Engineer: How does a binder grip a site where greasy methionines and aromatic rings lie among positively charged lysines? The target is a Campylobacter copper-binding protein with a DUF461 domain, and the binder is a nanobody, each numbered sequentially along its chain.

Target: MKKLFVFFIFLTYCFSGEIEISNVFAKQTMDHKNGAVFMDITNNLEADVKIIGASSSAYEAVELHTHKIMDNMMAMVKINDIDIPKDSTIKLMPKGLHFMLFGAKKEINNNKGIDLTINFNTGKSVTIKNILLFDAKKKLFLEK

Starting nanobody: EVQLVESGGGLVQAGGSLRLSCVASGIILSPFGVAWYRQPPGNERDWVATIDLGSTDYADSVKGRFTVSRDNAKNTLYLQMNSLEPEDTATYYCWDFDDRIWGQGTLVTVSS

The predicted pose of the binder on its target:
């Protein structure tokens, strides 16, 4: 039984999945300078939390955005935080809440993808690695 | 009832022009990207042109001949195809990034 309990120590660290992230997908603009990231976020906590910021080592800035209908057109609007109610799943999606990626520091190696670190009002963060970006010339993410 | 409906395809002689339209209903066309793809007979679906976040780009084979545009008031994506070649023969599809849905396609046949 000696080998299994070393494994539990590492799994305890993985249990910070009280916030669960799934269905991650991303896009870069055709000039490769900017992008967006979308996902589902599930809050399994008994308390409401907020996303208060995000960062990526590949980009100069990451912003929280939503869309609004203005004069029959859809406009992206920067926001300061995203509420995630207790015991809920919030969908960050193209025509709703999402992360905007600004100012790629260098050309993205899309075989590795990018990272995204999400900061919460609790003082904790979640890092997603190896996020592949939609490439119009490749069929990645064309099908659901 | 979300859908994209392509139209404007047909038979045209080499050197001719066609204008394709893609009308969206049930959604507003994505600011993140709307695109034209084409599937030549017996081949895979290939990227043709994209308009996203204030910019456009084209496959090398169509640059200078094709122009993608959109009319947001009409919720419509366009593809102006000039100087058509037999190699442009394909079913042309509209694609919207936000919903990741396809239209049913419009057939373009370019005869020599």
């Amino acid at each position: 039984m000696k080998k299994l309990f070393v494994f539990f120590i590492f799994l305890t660290y993985c249990f910070s999945g009280e916030i669960e992230i799934s269905n991650v997908f991303a896009k870069q603009t055709m000039d490769h300078k900017n992008g967006a990231v979308f996902m589902d976020i599930t809050n399994n906590l008994e308390a409401d939390v907020k996303i208060i910021g995000a960062s990526s080592s590949a980009y100069e800035a990451v912003e929280l955005h939503t869309h609004k209908i203005m004069d029959n057109m859809m406009a992206m609007v920067k926001i300061n935080d995203i509420d995630i109610p207790k015991d809920s799943t919030i969908k960050l999606m193209p025509k709703g809440l999402h992360f905007m990626l600004f100012g790629a520091k260098k050309e993205i190696n899309n075989n590795k993808g990018i990272d995204l670190t999400i900061n919460f009002n609790t003082g904790k963060s979640v890092t997603i690695k190896n996020i592949l970006l939609f490439d119009a010339k490749k069929k990645l993410f064309l099908e659901k | 009832e979300v859908q994209l409906v392509e139209s404007g395809g047909g038979l045209v002689q080499a050197g001719g022009s066609l204008r394709l339209s893609c009308v969206a209903s049930g959604i507003i066309l994505s600011p993140f990207g709307v695109a034209w793809y084409r599937q030549p007979p017996g081949n895979e679906r290939d990227w043709v042109a994209t308009i996203d976040l204030g910019s456009t780009d084209y496959a090398d084979s169509v640059k200078g001949r094709f122009t993608v545009s959109r009319d947001n008031a009409k919720n419509t994506l366009y593809l102006q195809m000039n100087s058509l070649e037999p190699e442009d023969t394909a079913t042309y599809y509209c694609w919207d990034f936000d919903d990741r849905i396809w239209g049913q396609g419009t057939l373009v046949t370019v005869s020599s």

Analyst: It has to cover nonpolar surface without stranding charges. All structures and shifts in binding here are computed predictions, with no measurement to confirm them.

Engineer: What does D98E/R100M do in the nanobody's CDR3?

Analyst: The calculation strongly disfavors it. D98 lies against target P94 and forms a salt bridge with K95, while R100 rests on target K144. Glutamate lengthens the acid and methionine removes a positive charge, but the mutant has no reliable pose to show which matters.

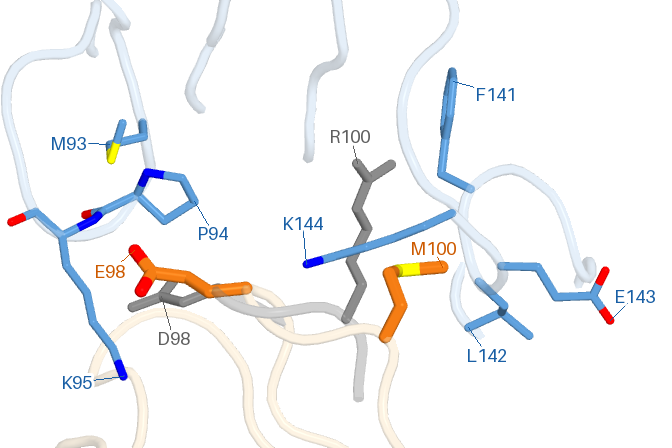
D98E/R100M overlaid on the earlier pose near target P94, K95 and K144, with old side chains gray, new ones orange and target residues blue. Only one of the repeated predictions is pictured each time, with dashes for its possible hydrogen bonds; only those that persist from model to model count as bonds in the text.

Engineer: And D96Q/D98G, in the same loop?

Analyst: The modelled interface deteriorates sharply, leaving the placement uncertain. D96 has no consistent target contact, whereas glycine at 98 removes the acid paired with target K95. That loss is the likelier cause, though untested alone.

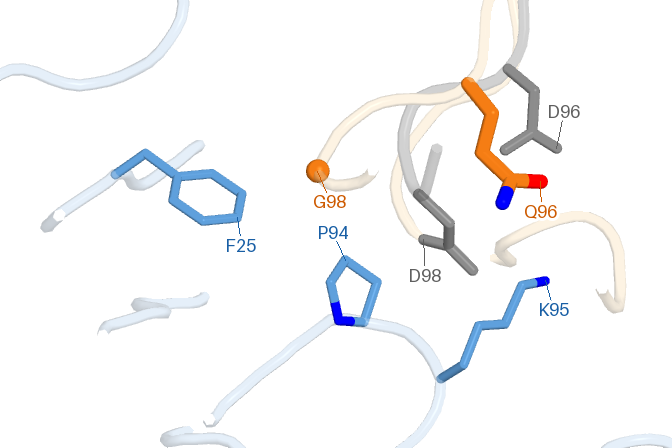
D96Q/D98G beside target F25, P94 and K95.

Engineer: How about D52N in CDR2 with F97Y in CDR3?

Analyst: It is heavily disfavored, with no dependable pose. Asparagine cannot keep D52's salt bridge to target K27, and tyrosine adds a hydroxyl where F97 meets target F25, K27, F38, P94 and F134. Either could be responsible.

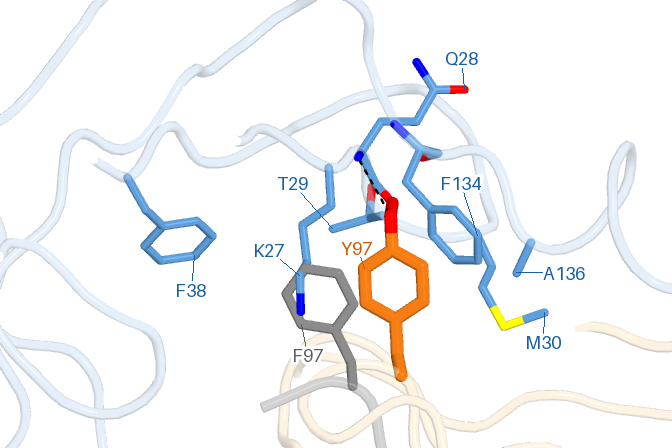
F97Y near target K27, F38 and F134.

Engineer: What of T50M/W95I?

Analyst: The calculation goes firmly against it and finds no convincing placement. T50 in CDR2 touches target M30, and W95 in CDR3 covers target F134 and L142. Methionine may crowd the first spot, or isoleucine may underfill the second.

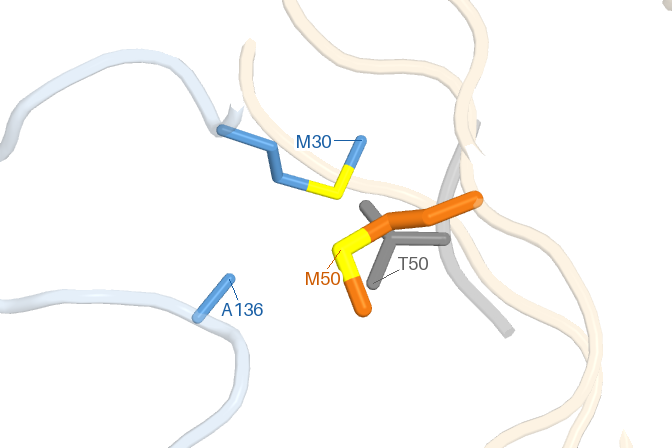
T50M beside target M30 and A136.

Engineer: In CDR1, what happens with P31Y/F32Q?

Analyst: The modelled interface deteriorates badly, and the pose is unresolved. P31 touches target M74, while F32 nestles among target K27, A36, F38, H67, M76, P94, H98 and M100. Polar glutamine probably suits that largely nonpolar pocket poorly, though both residues change together.

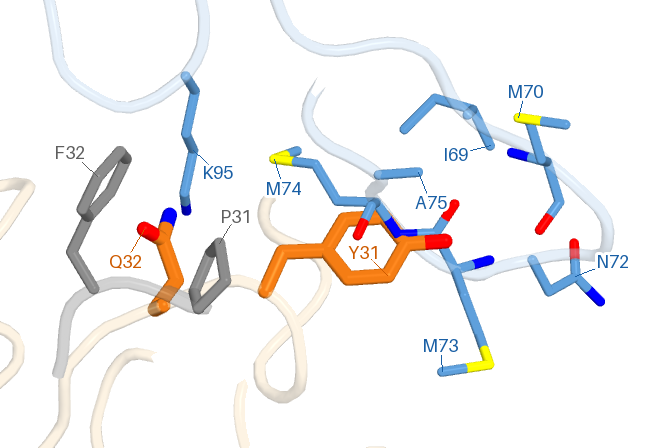
P31Y/F32Q overlaid on the earlier pose near target I69, M74 and K95.

Engineer: And F32W alone?

Analyst: The modelled interface improves, making this the working design. Tryptophan keeps the backbone hydrogen bond to target K27 and contact with K27, A36, P94 and M100. It has fewer partners than phenylalanine, so contacts alone don't explain the gain, though the broader ring may fit more snugly.

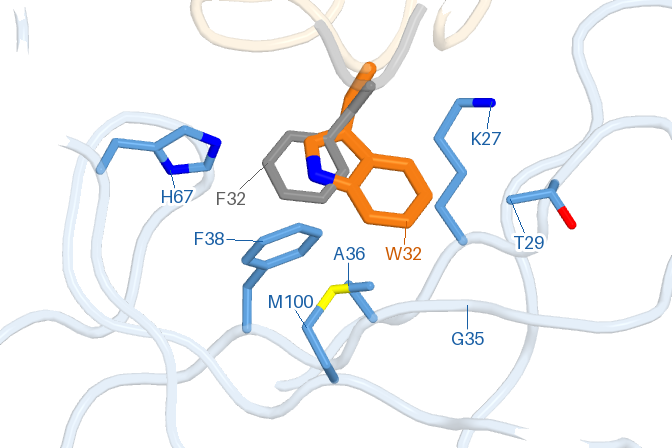
F32W among target K27, A36, F38 and M100.

Engineer: What does D99T/R100Y do in CDR3?

Analyst: It is strongly disfavored, and no trustworthy pose emerges. In the working design, D99 pairs with target K95, while R100 hydrogen-bonds to the target's F141 backbone and lies along L142, E143 and K144. Both charges disappear, so the blame cannot be divided.

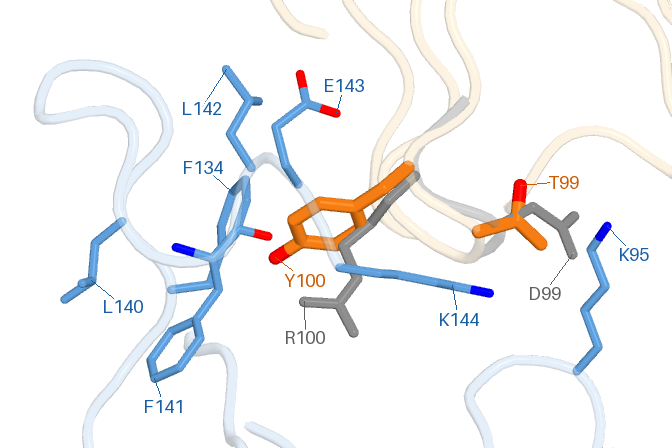
D99T/R100Y overlaid on the earlier pose near target K95 and F141 through K144.

Engineer: What about S55G in CDR2 with F97D in CDR3?

Analyst: The calculation favors it, and both changes join the working design. Position 97 trades its ring contacts for salt bridges to target K27 and K139, while G55 only grazes target M30, which serine rested on. The pose shifts, letting D98 also pair with K27, although W32 and framework Y37 lose hydrogen bonds to the target's backbone. Acids plausibly suit these lysines, but neither change is isolated.

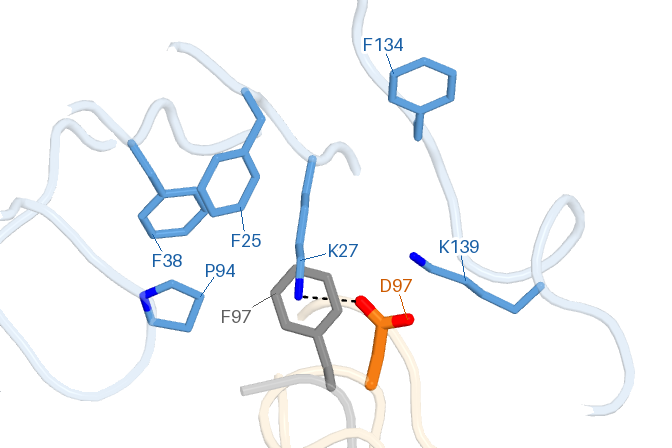
F97D near target F25, K27, F38 and K139.

Engineer: How does P31Y/D97E compare?

Analyst: The calculation is essentially indifferent, so the working design stands. Y31 keeps proline's contact with target M76 and adds a hydrogen bond to the M74 backbone. In a shifted pose, E97 loses both salt bridges and merely brushes target K27. Gain and loss may cancel.

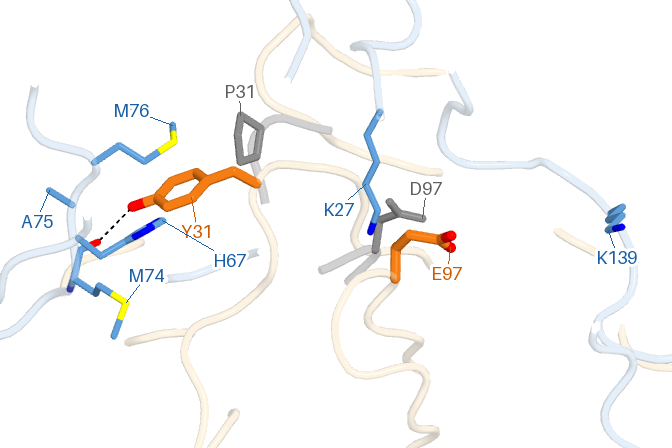
P31Y/D97E near target K27, M74, M76 and K139.

Engineer: And T50G/L53D, both in CDR2?

Analyst: The modelled interface deteriorates. Glycine gives up most of T50's contact with target M30, and D53 finds no steady partner where leucine skimmed target T29. The pose moves and D97 loses target K139. Less cover for M30 and an unpaired acid could both contribute.

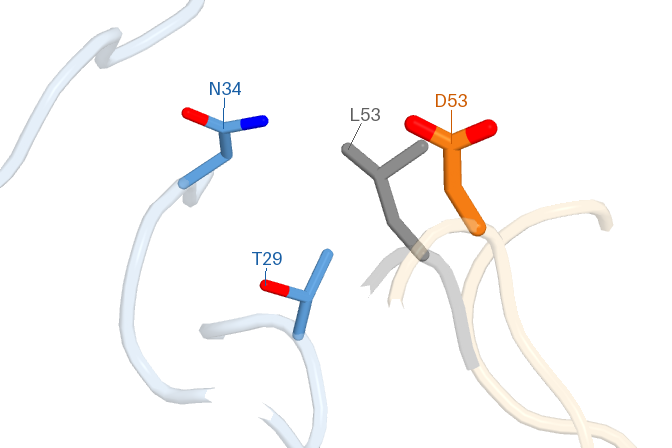
L53D beside target T29 and N34.

Engineer: What comes of G33S in CDR1 with L53I?

Analyst: The prediction hardly moves, and neither change is kept. Isoleucine settles against target T29 and M76, while S33 loses glycine's faint touch on target A136. Elsewhere, framework W47 gains contact with target M30 as D52 loses it, suggesting an even trade.

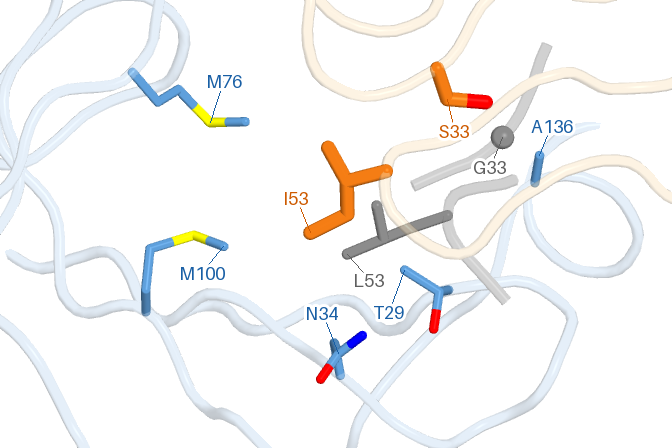
G33S/L53I near target T29, M76 and A136.

Engineer: What about I51V/G55S in CDR2?

Analyst: This mutant is disfavored. Position 51 scarcely reaches target M30 either way. The restored S55 touches target D31, but D97 loses its salt bridge to target K139. Glycine may let this turn sit better, though valine could also alter the loop's support.

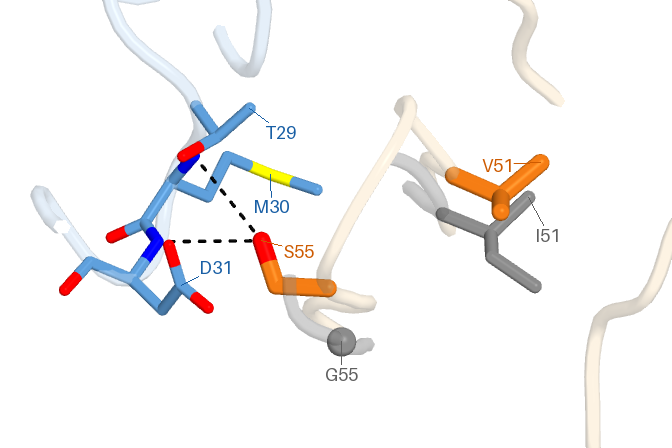
I51V/G55S beside target T29, M30 and D31.

Engineer: And L53I/D97M?

Analyst: The modelled interface is about level, leaving the working design in place. I53 again meets target T29 and M76. M97 replaces the salt bridges with contact along target K27, F134, D135 and A136, which suggests that packing can stand in for charge here.

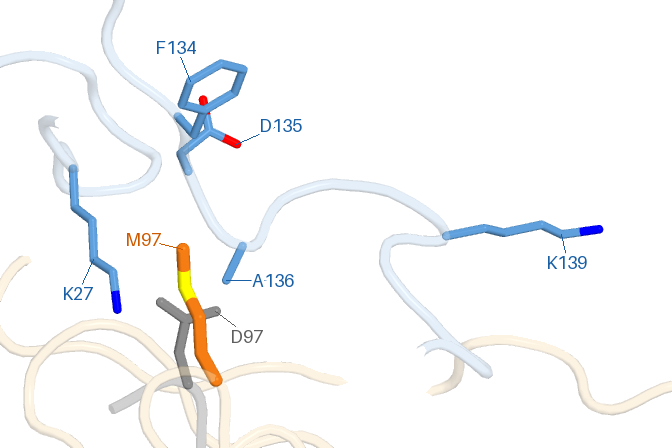
D97M among target K27, F134, D135 and A136.

Engineer: What does G33A/G54S do across CDR1 and CDR2?

Analyst: The modelled interface improves, and the working design takes both changes. S54 rests against target D31, which glycine hardly reached, while A33 stays marginal to target A136. Y37 regains its hydrogen bond to the A136 backbone, and P31 and L53 pick up target M74 and M76, respectively. Replacing glycines may steady the loops, but the credit cannot be split.

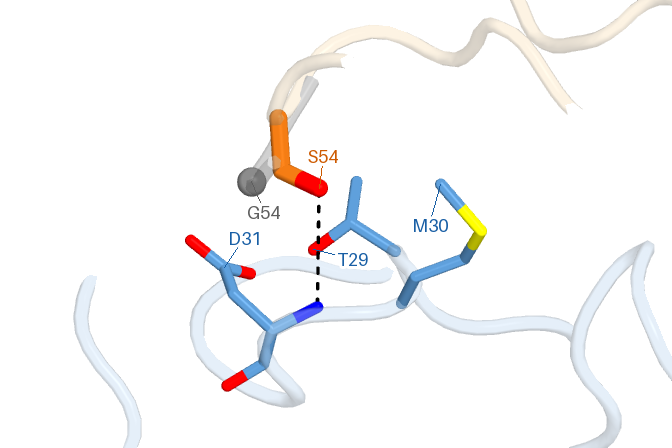
G54S beside target T29, M30 and D31.

Engineer: How does S54T/D98A fare?

Analyst: The calculation disfavors it by a wide margin. T54 keeps target D31 and adds T29, but A98 loses the salt bridge to target K27 and contact with P94, retaining only K95. W32 and Y37 also lose contacts. The missing acid is the likelier culprit, although threonine may contribute.

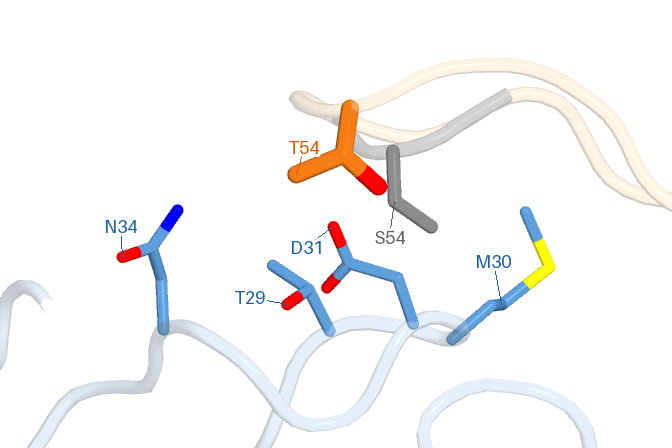
S54T beside target T29, D31 and N34.

Engineer: And S54Y by itself?

Analyst: It is disfavored. Tyrosine leaves target D31 for T29 and N34, and the nanobody's D96 loses a salt bridge to target K95. The ring seems too bulky to sit where serine does.

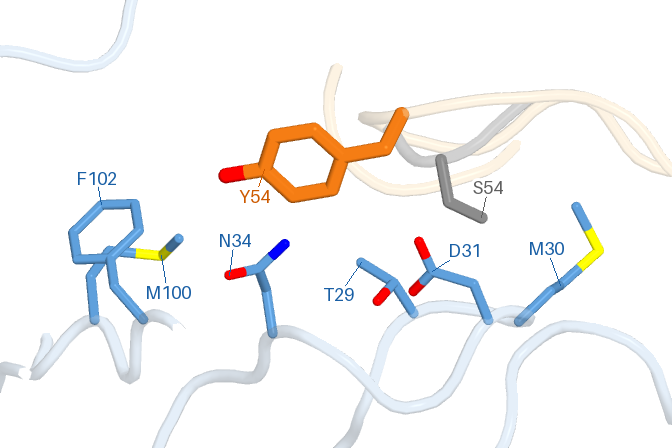
S54Y near target T29, D31 and N34.

Engineer: What about T56W in CDR2 with D98L in CDR3?

Analyst: The modelled interface deteriorates severely. Position 56 remains at the fringe of target M30 despite its new ring. L98 contacts target F38 and P94 but gives up K95 and the salt bridge to K27, so nonpolar contact apparently cannot replace this aspartate.

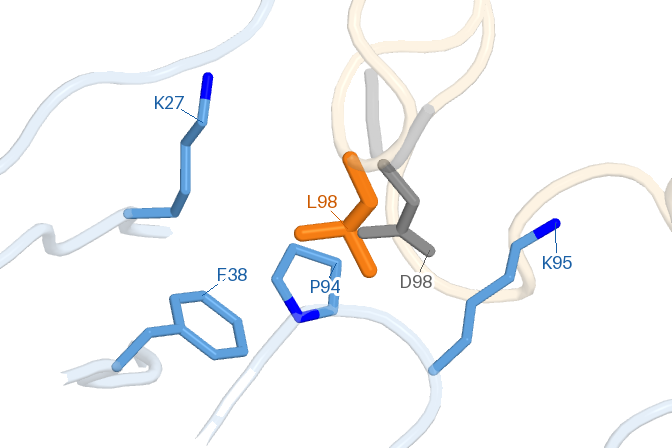
D98L among target K27, F38, P94 and K95.

Engineer: Which design comes out best overall?

Analyst: The one carrying F32W/G33A/G54S/S55G/F97D. The calculation favors it greatly over the start, with moderate confidence in its interface.

Final nanobody: EVQLVESGGGLVQAGGSLRLSCVASGIILSPWAVAWYRQPPGNERDWVATIDLSGTDYADSVKGRFTVSRDNAKNTLYLQMNSLEPEDTATYYCWDDDDRIWGQGTLVTVSS

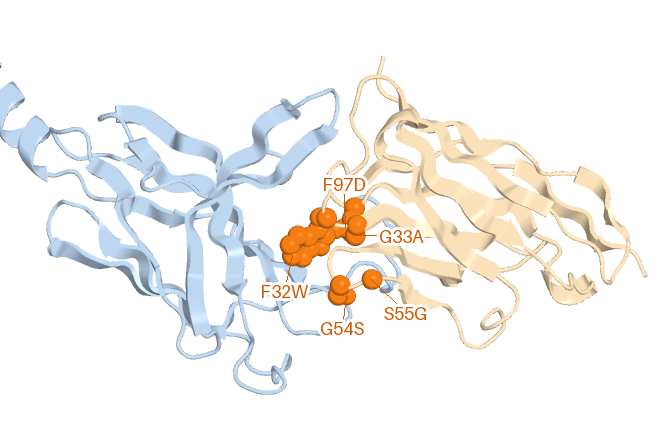
The final complex, with the target pale blue, the binder pale orange and side chains that differ from the start as orange spheres.

Engineer: So what does this target want from a binder?

Analyst: The predictions favor a large aromatic anchor beside an acidic loop. Tryptophan at nanobody position 32, the only favored change tested alone, sits against target K27, Q28, T29, G35, A36 and M100. In CDR3, D97 and D98 pair with target K27, and D96 and D99 with target K95. Aspartate at 98 looks especially worth keeping: every mutant replacing it is strongly disfavored, even with glutamate, though each carries another change. Position 97 is more forgiving, apparently accepting glutamate or methionine.

Around that core, the predictions favor covering the target's methionines, with I28 and P31 on M74, T50, D52 and D57 on M30, and leucine or isoleucine at 53 by M76. The CDR2 turn does best with small residues, serine at 54 and glycine at 55. They argue against a bulky ring at 54 and, less certainly because the changes come in pairs, against glutamine at 32, an acid at 53 or stripping the charges from 99 and 100.